# Fitting a nanobody to a Bacteroidota FAD-binding protein

How could a binder grip a surface where a tryptophan and an isoleucine sat among histidine, amide and lysine side chains? Covering nonpolar atoms generally helps, but polar groups that lose their water need new partners. This was the problem posed by our target, an FAD-binding protein from Bacteroidota, or possibly one domain of it.

The target sequence was: MMDYIVKISSAEWINHDVLKVTTNKPKGYTFIPGQATNLTINKPGLDKKSAPFTFTSTPDKPYLEFIIKIYADHNGFTNELQQVKPGDELKIGDP

The starting nanobody was: QVQLQESGGGSVQAGGSLRLSCVASGSVDNIQKADWYRQAPGKQRELVAGIIESGSTYYGDFVKGRFTISRDNAKNTVYLQMDSLKPEDTAVYYCAAIILTTSNYVNKYWGHGTQVTVSS

Predicted complex (target, then binder):
């Protein structure tokens, strides 16, 4: 199991409860369409929760993309994800 | 510092209208998302309406076309126009927003609430 640190390049609301997050792709990071990875916010105070999300970018792109439904009424990972911005880091696992 | 302040609450008769305002003041760069919630005594807080930066909106099922959320970005203000009010709309209404500050932080902020009372 390897963890990778990626940097958020964009975090954009595409509707009232869906956030699109784009990051760099680590060197040598490959996946098959339909795979998911575990995400953790790599920021003190927000790094205790994680959840899996499917890649929404194609494997050939130089970036990773996730389209994530936010559950703002839960005390979980996606509620905390609302606080990220470009330049923040995520920890991701193997596909 | 960023603060949210609601205004426009009050008492009205059933069938009446109110317009709530939520002003974001302080170090506001951009309001990314804003929501109105309400909470009646003995009930859980519920989402009334939401609006994101692109202008896309959302309404709770109980709204049934009676309320309209909007914003004026130049004034950092979010509005809730409430028409055809019913006694069951009686609650404290709260503004919440996800705001990018001028110090390059993104946080969630809550207002203090404004009372809406609808008499039968």
């Amino acid at each position: 199991m390897m963890d990778y640190i990626v940097k958020i390049s964009s975090a954009e609301w595409i509707n009232h409860d869906v956030l699109k997050v784009t990051t760099n792709k680590p060197k040598g990071y490959t996946f098959i369409p339909g795979q998911a990875t575990n995400l953790t916010i790599n920021k003190p105070g927000l790094d205790k929760k994680s959840a899996p999300f499917t890649f929404t970018s194609t494997p050939d792109k130089p970036y990773l993309e996730f389209i994530i439904k936010i559950y703002a009424d839960h005390n979980g990972f996606t509620n905390e994800l609302q606080q990220v911005k470009p330049g923040d880091e995520l920890k991701i696992g193997d596909p | 510092q960023v603060q949210l302040q609601e205004s426009g609450g009050g008492s009205v008769q059933a069938g009446g209208s109110l317009r709530l305002s939520c002003v974001a003041s302080g170090s506001v760069d951009n309001i990314q998302k804003a929501d109105w919630y309400r909470q009646a005594p003995g009930k859980q807080r519920e989402l009334v309406a939401g609006i994101i930066e692109s202008g896309s909106t959302y309404y709770g099922d109980f709204v049934k076309g009676r309320f309209t959320i909007s914003r004026d970005n130049a004034k950092n203000t979010v509005y809730l126009q409430m028409d055809s009010l019913k006694p069951e709309d009686t609650a404290v209404y709260y503004c919440a927003a996800i705001i990018l500050t001028t110090s390059n932080y993104v946080n969630k902020y809550w207002g203090h609430g404004t009372q809406v009372t609808v008499s039968s």

Every structure and effect on binding came from a prediction model, so each was presumably a sensible guess, and none was measured. Numbering ran sequentially along each chain, without an antibody scheme.

At the start, the nanobody's Lys33 in CDR1 lay against target Trp13 and His16, hydrogen bonding to the His16 backbone. In CDR2, Ile52 covered the target strand from Trp13 to Asn15, and Tyr58 met target His16. In CDR3, Ile98 touched target Gln82, Asn104 reached target Lys85, and Val106 spanned target Gln83 and Lys85. Each candidate carried mutations in the nanobody and was compared with the reference, the best design up to then.

## 1. Histidines at 58 and 106

Changing tyrosine 58 to histidine and valine 106 to histidine gave a predicted loss. The original residues had touched target His16, Gln83 and Lys85, whereas this candidate could not be placed reliably. Polar rings perhaps made poorer packing partners, and the starting design remained the reference.

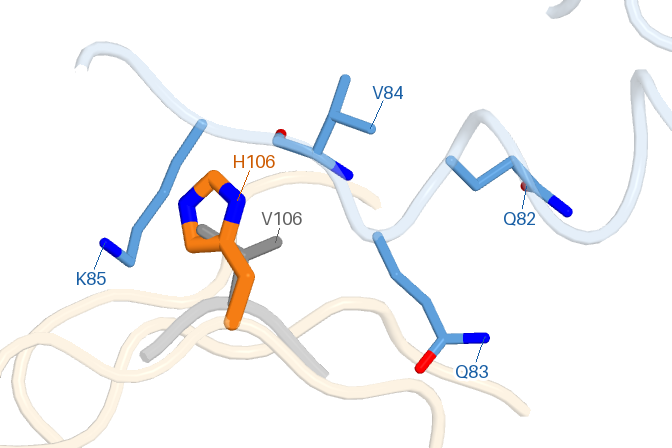
Valine 106 to histidine beside target Gln82 through Lys85, with the old side chain gray, the new one orange and target residues blue. The close-ups each come from a single predicted structure, whose polar contacts are dashed; only those that persist from model to model count as bonds in the text.

## 2. Arginine at 52, phenylalanine at 58

Isoleucine 52 to arginine with tyrosine 58 to phenylalanine was far inferior by the score. No trustworthy binding arrangement emerged. A long, charged chain plausibly fitted poorly where isoleucine had covered the target strand, although removing the hydroxyl near target His16 could also have mattered.

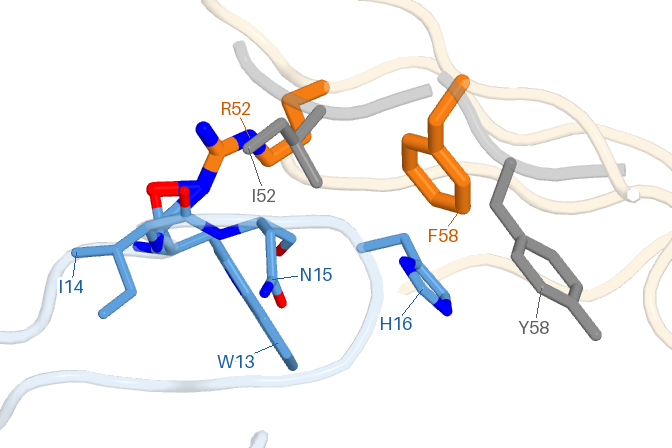
Isoleucine 52 to arginine and tyrosine 58 to phenylalanine beside target Trp13 through His16.

## 3. Lysine at 32, aspartate at 58

Glutamine 32 to lysine with tyrosine 58 to aspartate produced a predicted gain and became the reference. Position 32 in CDR1 only grazed target Trp13, before and after. Asp58 kept the contact with target His16 and added a hydrogen bond to its backbone. A carboxylate is a good partner for a backbone NH, which offered a plausible explanation, though the mutations were not tested separately.

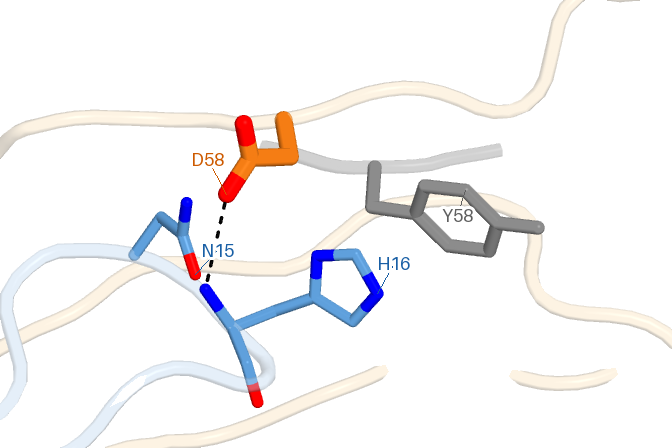
Tyrosine 58 to aspartate beside target Asn15 and His16.

## 4. Tyrosine at 35

Aspartate 35 to tyrosine, in CDR1, was computed to be strongly unfavorable. The aspartate had just brushed target His16, and with tyrosine the binding geometry became uncertain. There was probably too little room for so large a ring.

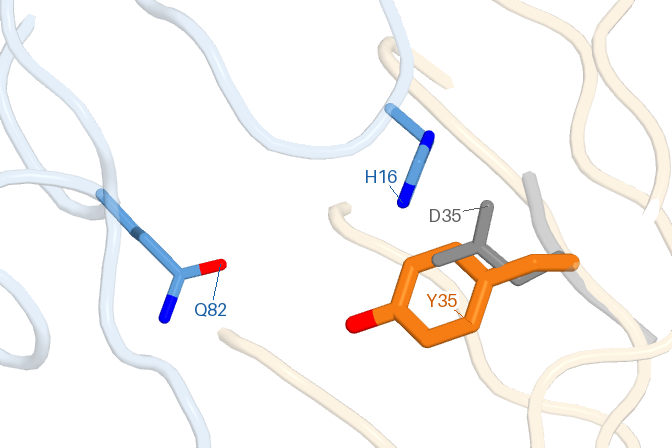
Aspartate 35 to tyrosine with target His16 and Gln82.

## 5. Glutamine at 33, alanine at 106

Lysine 33 to glutamine and valine 106 to alanine together brought a large predicted loss. The model found no convincing placement. Glutamine lacked the charge and reach of the lysine that had lain against target Trp13 and His16, while alanine offered less surface to target Gln83 and Lys85. Either could have been responsible.

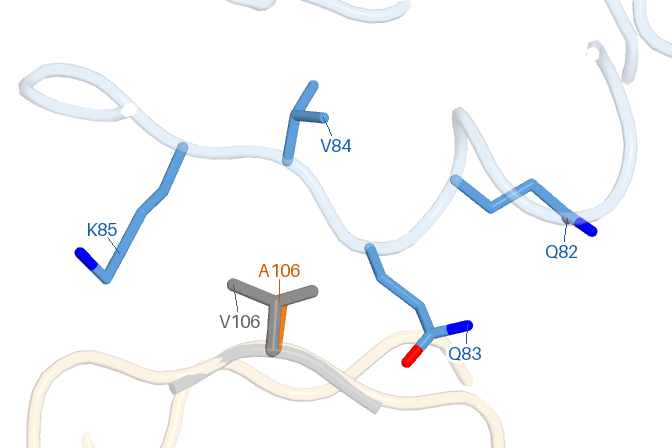
Valine 106 to alanine, laid onto the reference pose, beside target Gln82 through Lys85.

## 6. Aspartate at 33, leucine at 58

The candidate with lysine 33 to aspartate and aspartate 58 to leucine was far inferior by the score. Both original residues had hydrogen bonded to the backbone of target His16. Reversing one charge and making the other side chain nonpolar presumably undid that arrangement, but the new complex was too uncertain to show it.

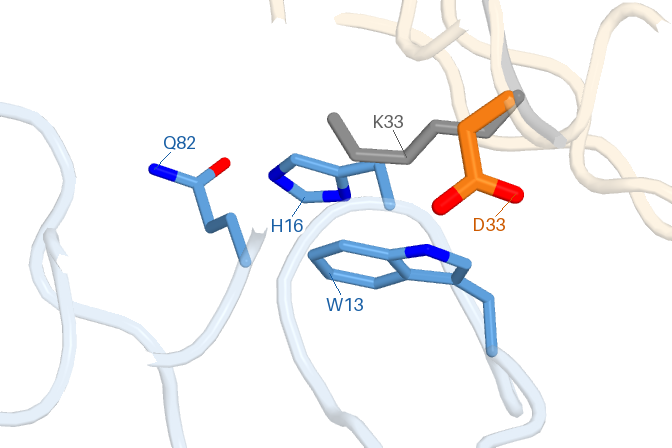
Lysine 33 to aspartate, laid onto the reference pose, with target Trp13, His16 and Gln82.

## 7. Glutamate at 98, arginine at 108

In CDR3, isoleucine 98 to glutamate with lysine 108 to arginine was computed to be highly unfavorable. Ile98 had rested against target Gln82, while Lys108 had skimmed target Ala72 and Gln82. No dependable pose remained. Burying a carboxylate seemed a likely cost, though the bulkier arginine could have contributed.

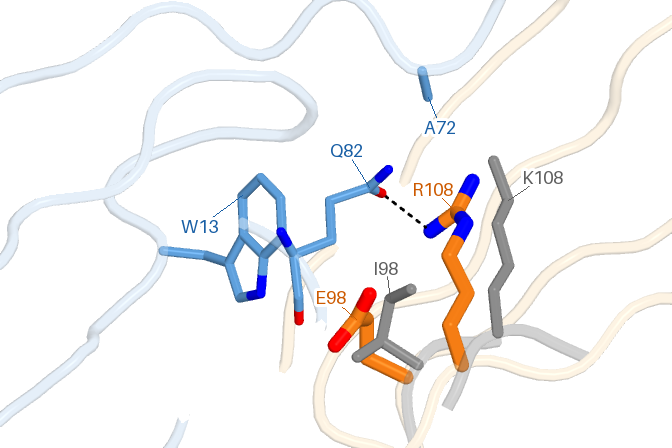
Isoleucine 98 to glutamate and lysine 108 to arginine with target Trp13, Ala72 and Gln82.

## 8. Leucine at 98

Isoleucine 98 to leucine gave a predicted loss. Leucine still met target Gln82 and also reached target Trp13, but the nanobody's Val106 lost its contact with target Lys85. Moving a side chain's branch point may have shifted the packing of CDR3.

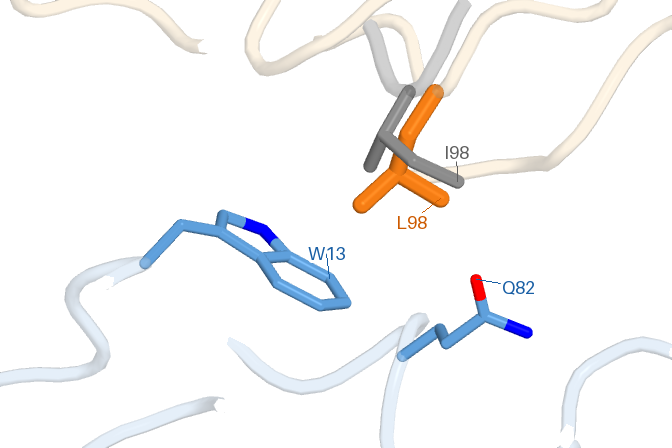
Isoleucine 98 to leucine beside target Trp13 and Gln82.

## 9. Serine at 32, asparagine at 58

With lysine 32 to serine and aspartate 58 to asparagine, the predicted loss was large. The nanobody no longer had a well-defined position. Lys32 had scarcely touched target Trp13, so suspicion fell more on position 58, where asparagine kept aspartate's shape but removed the charge beside target His16. The pairing left that unproven.

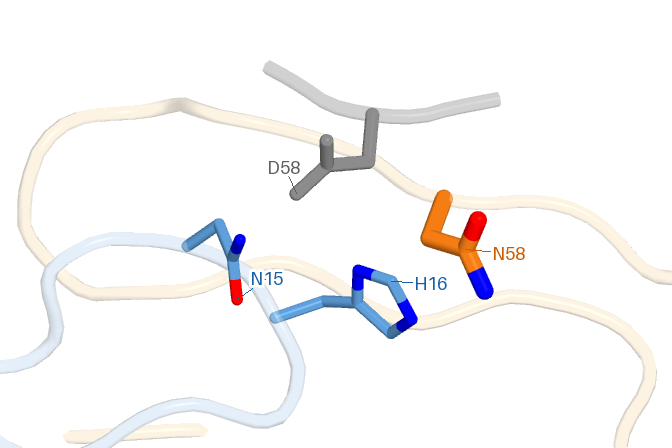
Aspartate 58 to asparagine beside target Asn15 and His16.

## 10. Histidine at 35

Aspartate 35 to histidine was about level by the score, and the reference stood. His35 turned a glancing contact with target His16 into packing and a hydrogen bond, and the nanobody's Lys33 gained a hydrogen bond to target Gln82. However, framework Leu47 lost contact with His16, and the nanobody's Asp58 lost its bond to that residue's backbone. These changes apparently cancelled.

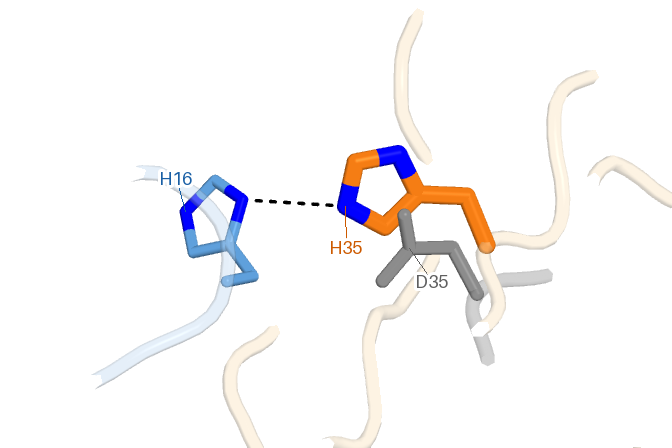
Aspartate 35 to histidine beside target His16.

## 11. Arginine at 102, aspartate at 107

Threonine 102 to arginine with asparagine 107 to aspartate, both in CDR3, was superior by the score and became the reference. Position 102 made no consistent target contact in either form, and position 107 still only brushed target Gln83. The nanobody's Ile98 gained packing against target Trp13, hinting at a loop adjustment, but the mutated residues' own contacts did not explain the result.

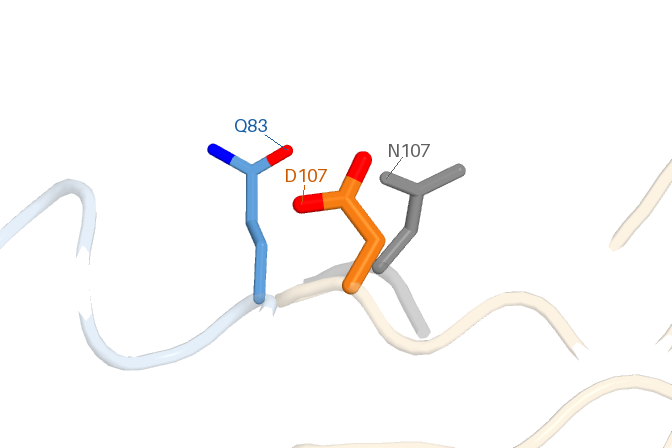
Asparagine 107 to aspartate beside target Gln83.

## 12. Tyrosine at 106

Valine 106 to tyrosine caused a large predicted loss. Valine had fitted against target Gln83 and Lys85, whereas the tyrosine candidate had no credible placement. The ring was probably too bulky for that spot.

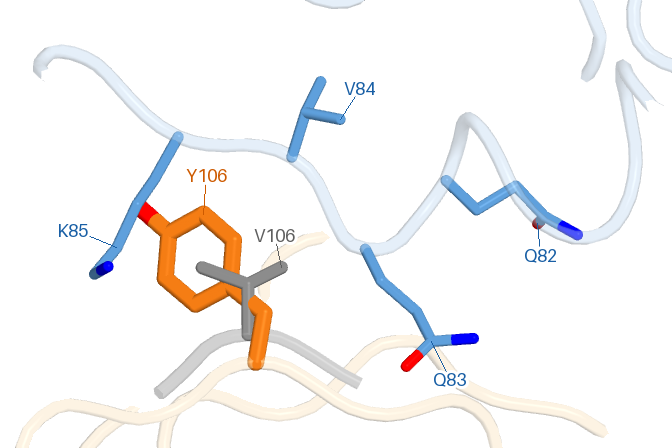
Valine 106 to tyrosine beside target Gln82 through Lys85.

## 13. Methionine at 52, tyrosine at 108

Isoleucine 52 to methionine with lysine 108 to tyrosine was computed to be very unfavorable. The new contacts could not be established. Flexible methionine may have covered the target strand less snugly than branched isoleucine, or tyrosine may have crowded target Ala72 and Gln82, which lysine had only grazed.

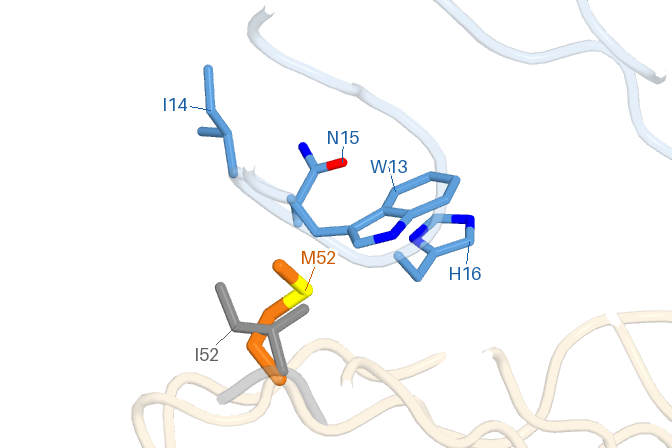
Isoleucine 52 to methionine, laid onto the reference pose, beside target Trp13 through His16.

## 14. Glutamate at 58, leucine at 108

Mutating aspartate 58 to glutamate and lysine 108 to leucine left the candidate far inferior by the score. In the reference, Asp58 had hydrogen bonded to both the backbone and side chain of target His16; now the pose was unresolved. Glutamate's extra carbon may have misplaced the carboxylate, while leucine removed a charge near target Gln82.

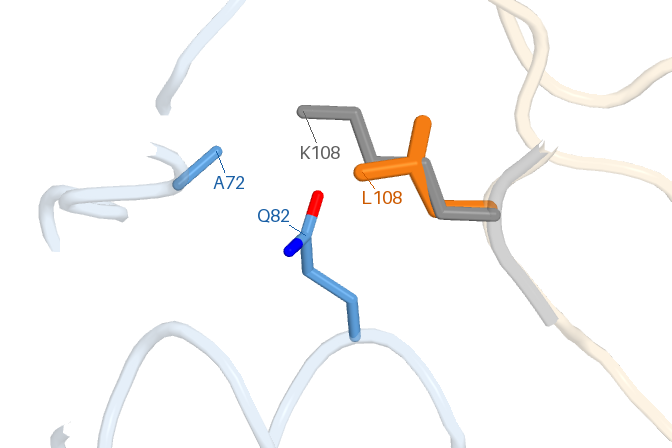
Lysine 108 to leucine, laid onto the reference pose, with target Ala72 and Gln82.

## 15. Lysine at 98

Isoleucine 98 to lysine led to a large predicted loss. Isoleucine had nestled against target Trp13 and Gln82, and lysine yielded no reliable complex. Together with the earlier glutamate candidate, this suggested that charge of either sign was poorly tolerated here.

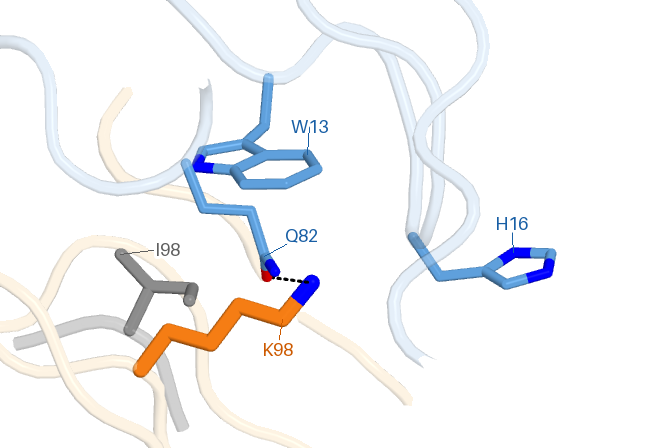
Isoleucine 98 to lysine with target Trp13, His16 and Gln82.

## 16. Threonine at 35

Aspartate 35 to threonine gave a large predicted gain and became the reference. Like aspartate, threonine only brushed target His16. Elsewhere in the nanobody, Lys33 gained a hydrogen bond to target Gln82, and Lys108 came against target Gln83. Removing a nearby negative charge may have freed Lys33. Histidine had allowed the same bond, but the smaller threonine did so without sacrificing contacts around His16.

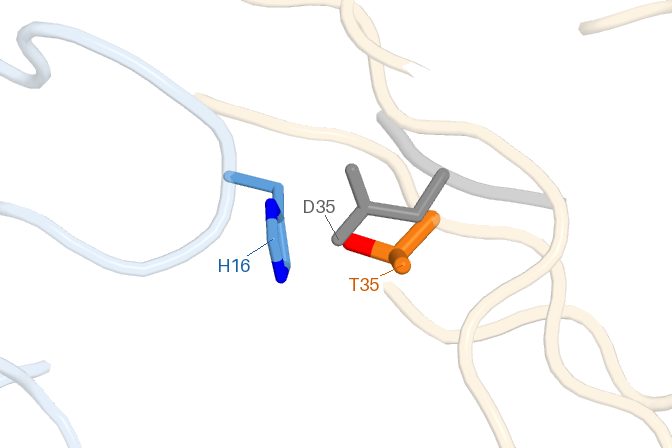
Aspartate 35 to threonine beside target His16.

## 17. Tyrosine at 58, threonine at 102

Returning aspartate 58 to tyrosine and arginine 102 to threonine was computed to be strongly unfavorable. Tyr58 touched target His16 without aspartate's hydrogen bonds. The nanobody's Leu47, Ile98 and Lys108 also lost packing against target His16, Trp13 and Gln82, respectively. Position 102 still had no persistent contact, making 58 the likelier cause, though it was not isolated.

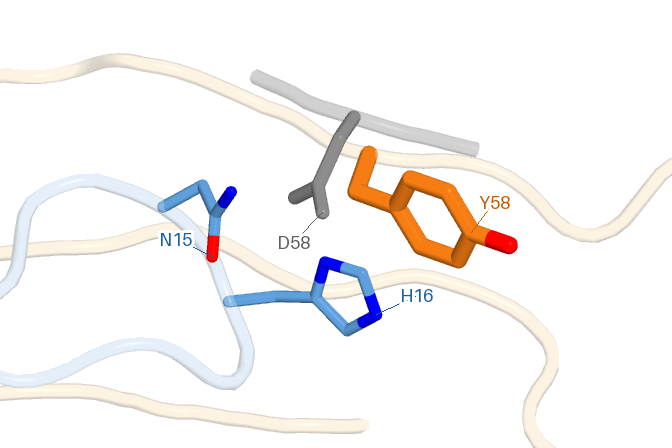
Aspartate 58 to tyrosine beside target Asn15 and His16.

## What this target wanted from a binder

The best design was candidate 16, far superior to the start by the score, with a confidently predicted interface. It carried glutamine 32 to lysine, aspartate 35 to threonine, tyrosine 58 to aspartate, threonine 102 to arginine and asparagine 107 to aspartate.

Its sequence was: QVQLQESGGGSVQAGGSLRLSCVASGSVDNIKKATWYRQAPGKQRELVAGIIESGSTDYGDFVKGRFTISRDNAKNTVYLQMDSLKPEDTAVYYCAAIILTRSNYVDKYWGHGTQVTVSS

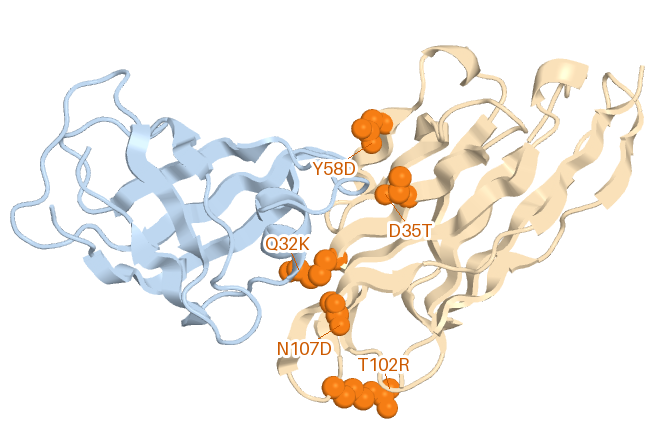
The whole final complex, with the target pale blue, the nanobody pale orange and side chains that differed from the start as orange spheres.

The predictions favored well-placed polar partners around target His16. On the nanobody, a short aspartate at 58 hydrogen bonded to that histidine's backbone and ring, while a long lysine at 33 linked its backbone to target Gln82 and lay against Trp13. Framework Leu47 added packing, and small, neutral threonine was the best residue tried at 35.

For the remaining surface, the predictions favored branched aliphatic side chains: Ile52 on the target strand, Ile98 against target Trp13 and Gln82, and Val106 against target Gln83 and Lys85. Along the target helix, the nanobody's Asp107 hydrogen bonded to Gln83, and its Lys108 lay against Gln82 and Gln83. Lys32 and Arg102 were carried forward with no demonstrated role of their own.

Single mutations argued against tyrosine at 35 or 106, and against lysine or even leucine at 98. Replacing Lys33, Ile52, Asp58 or Lys108 was also computed to be unfavorable every time, but always alongside another mutation, so the case for keeping each was less direct.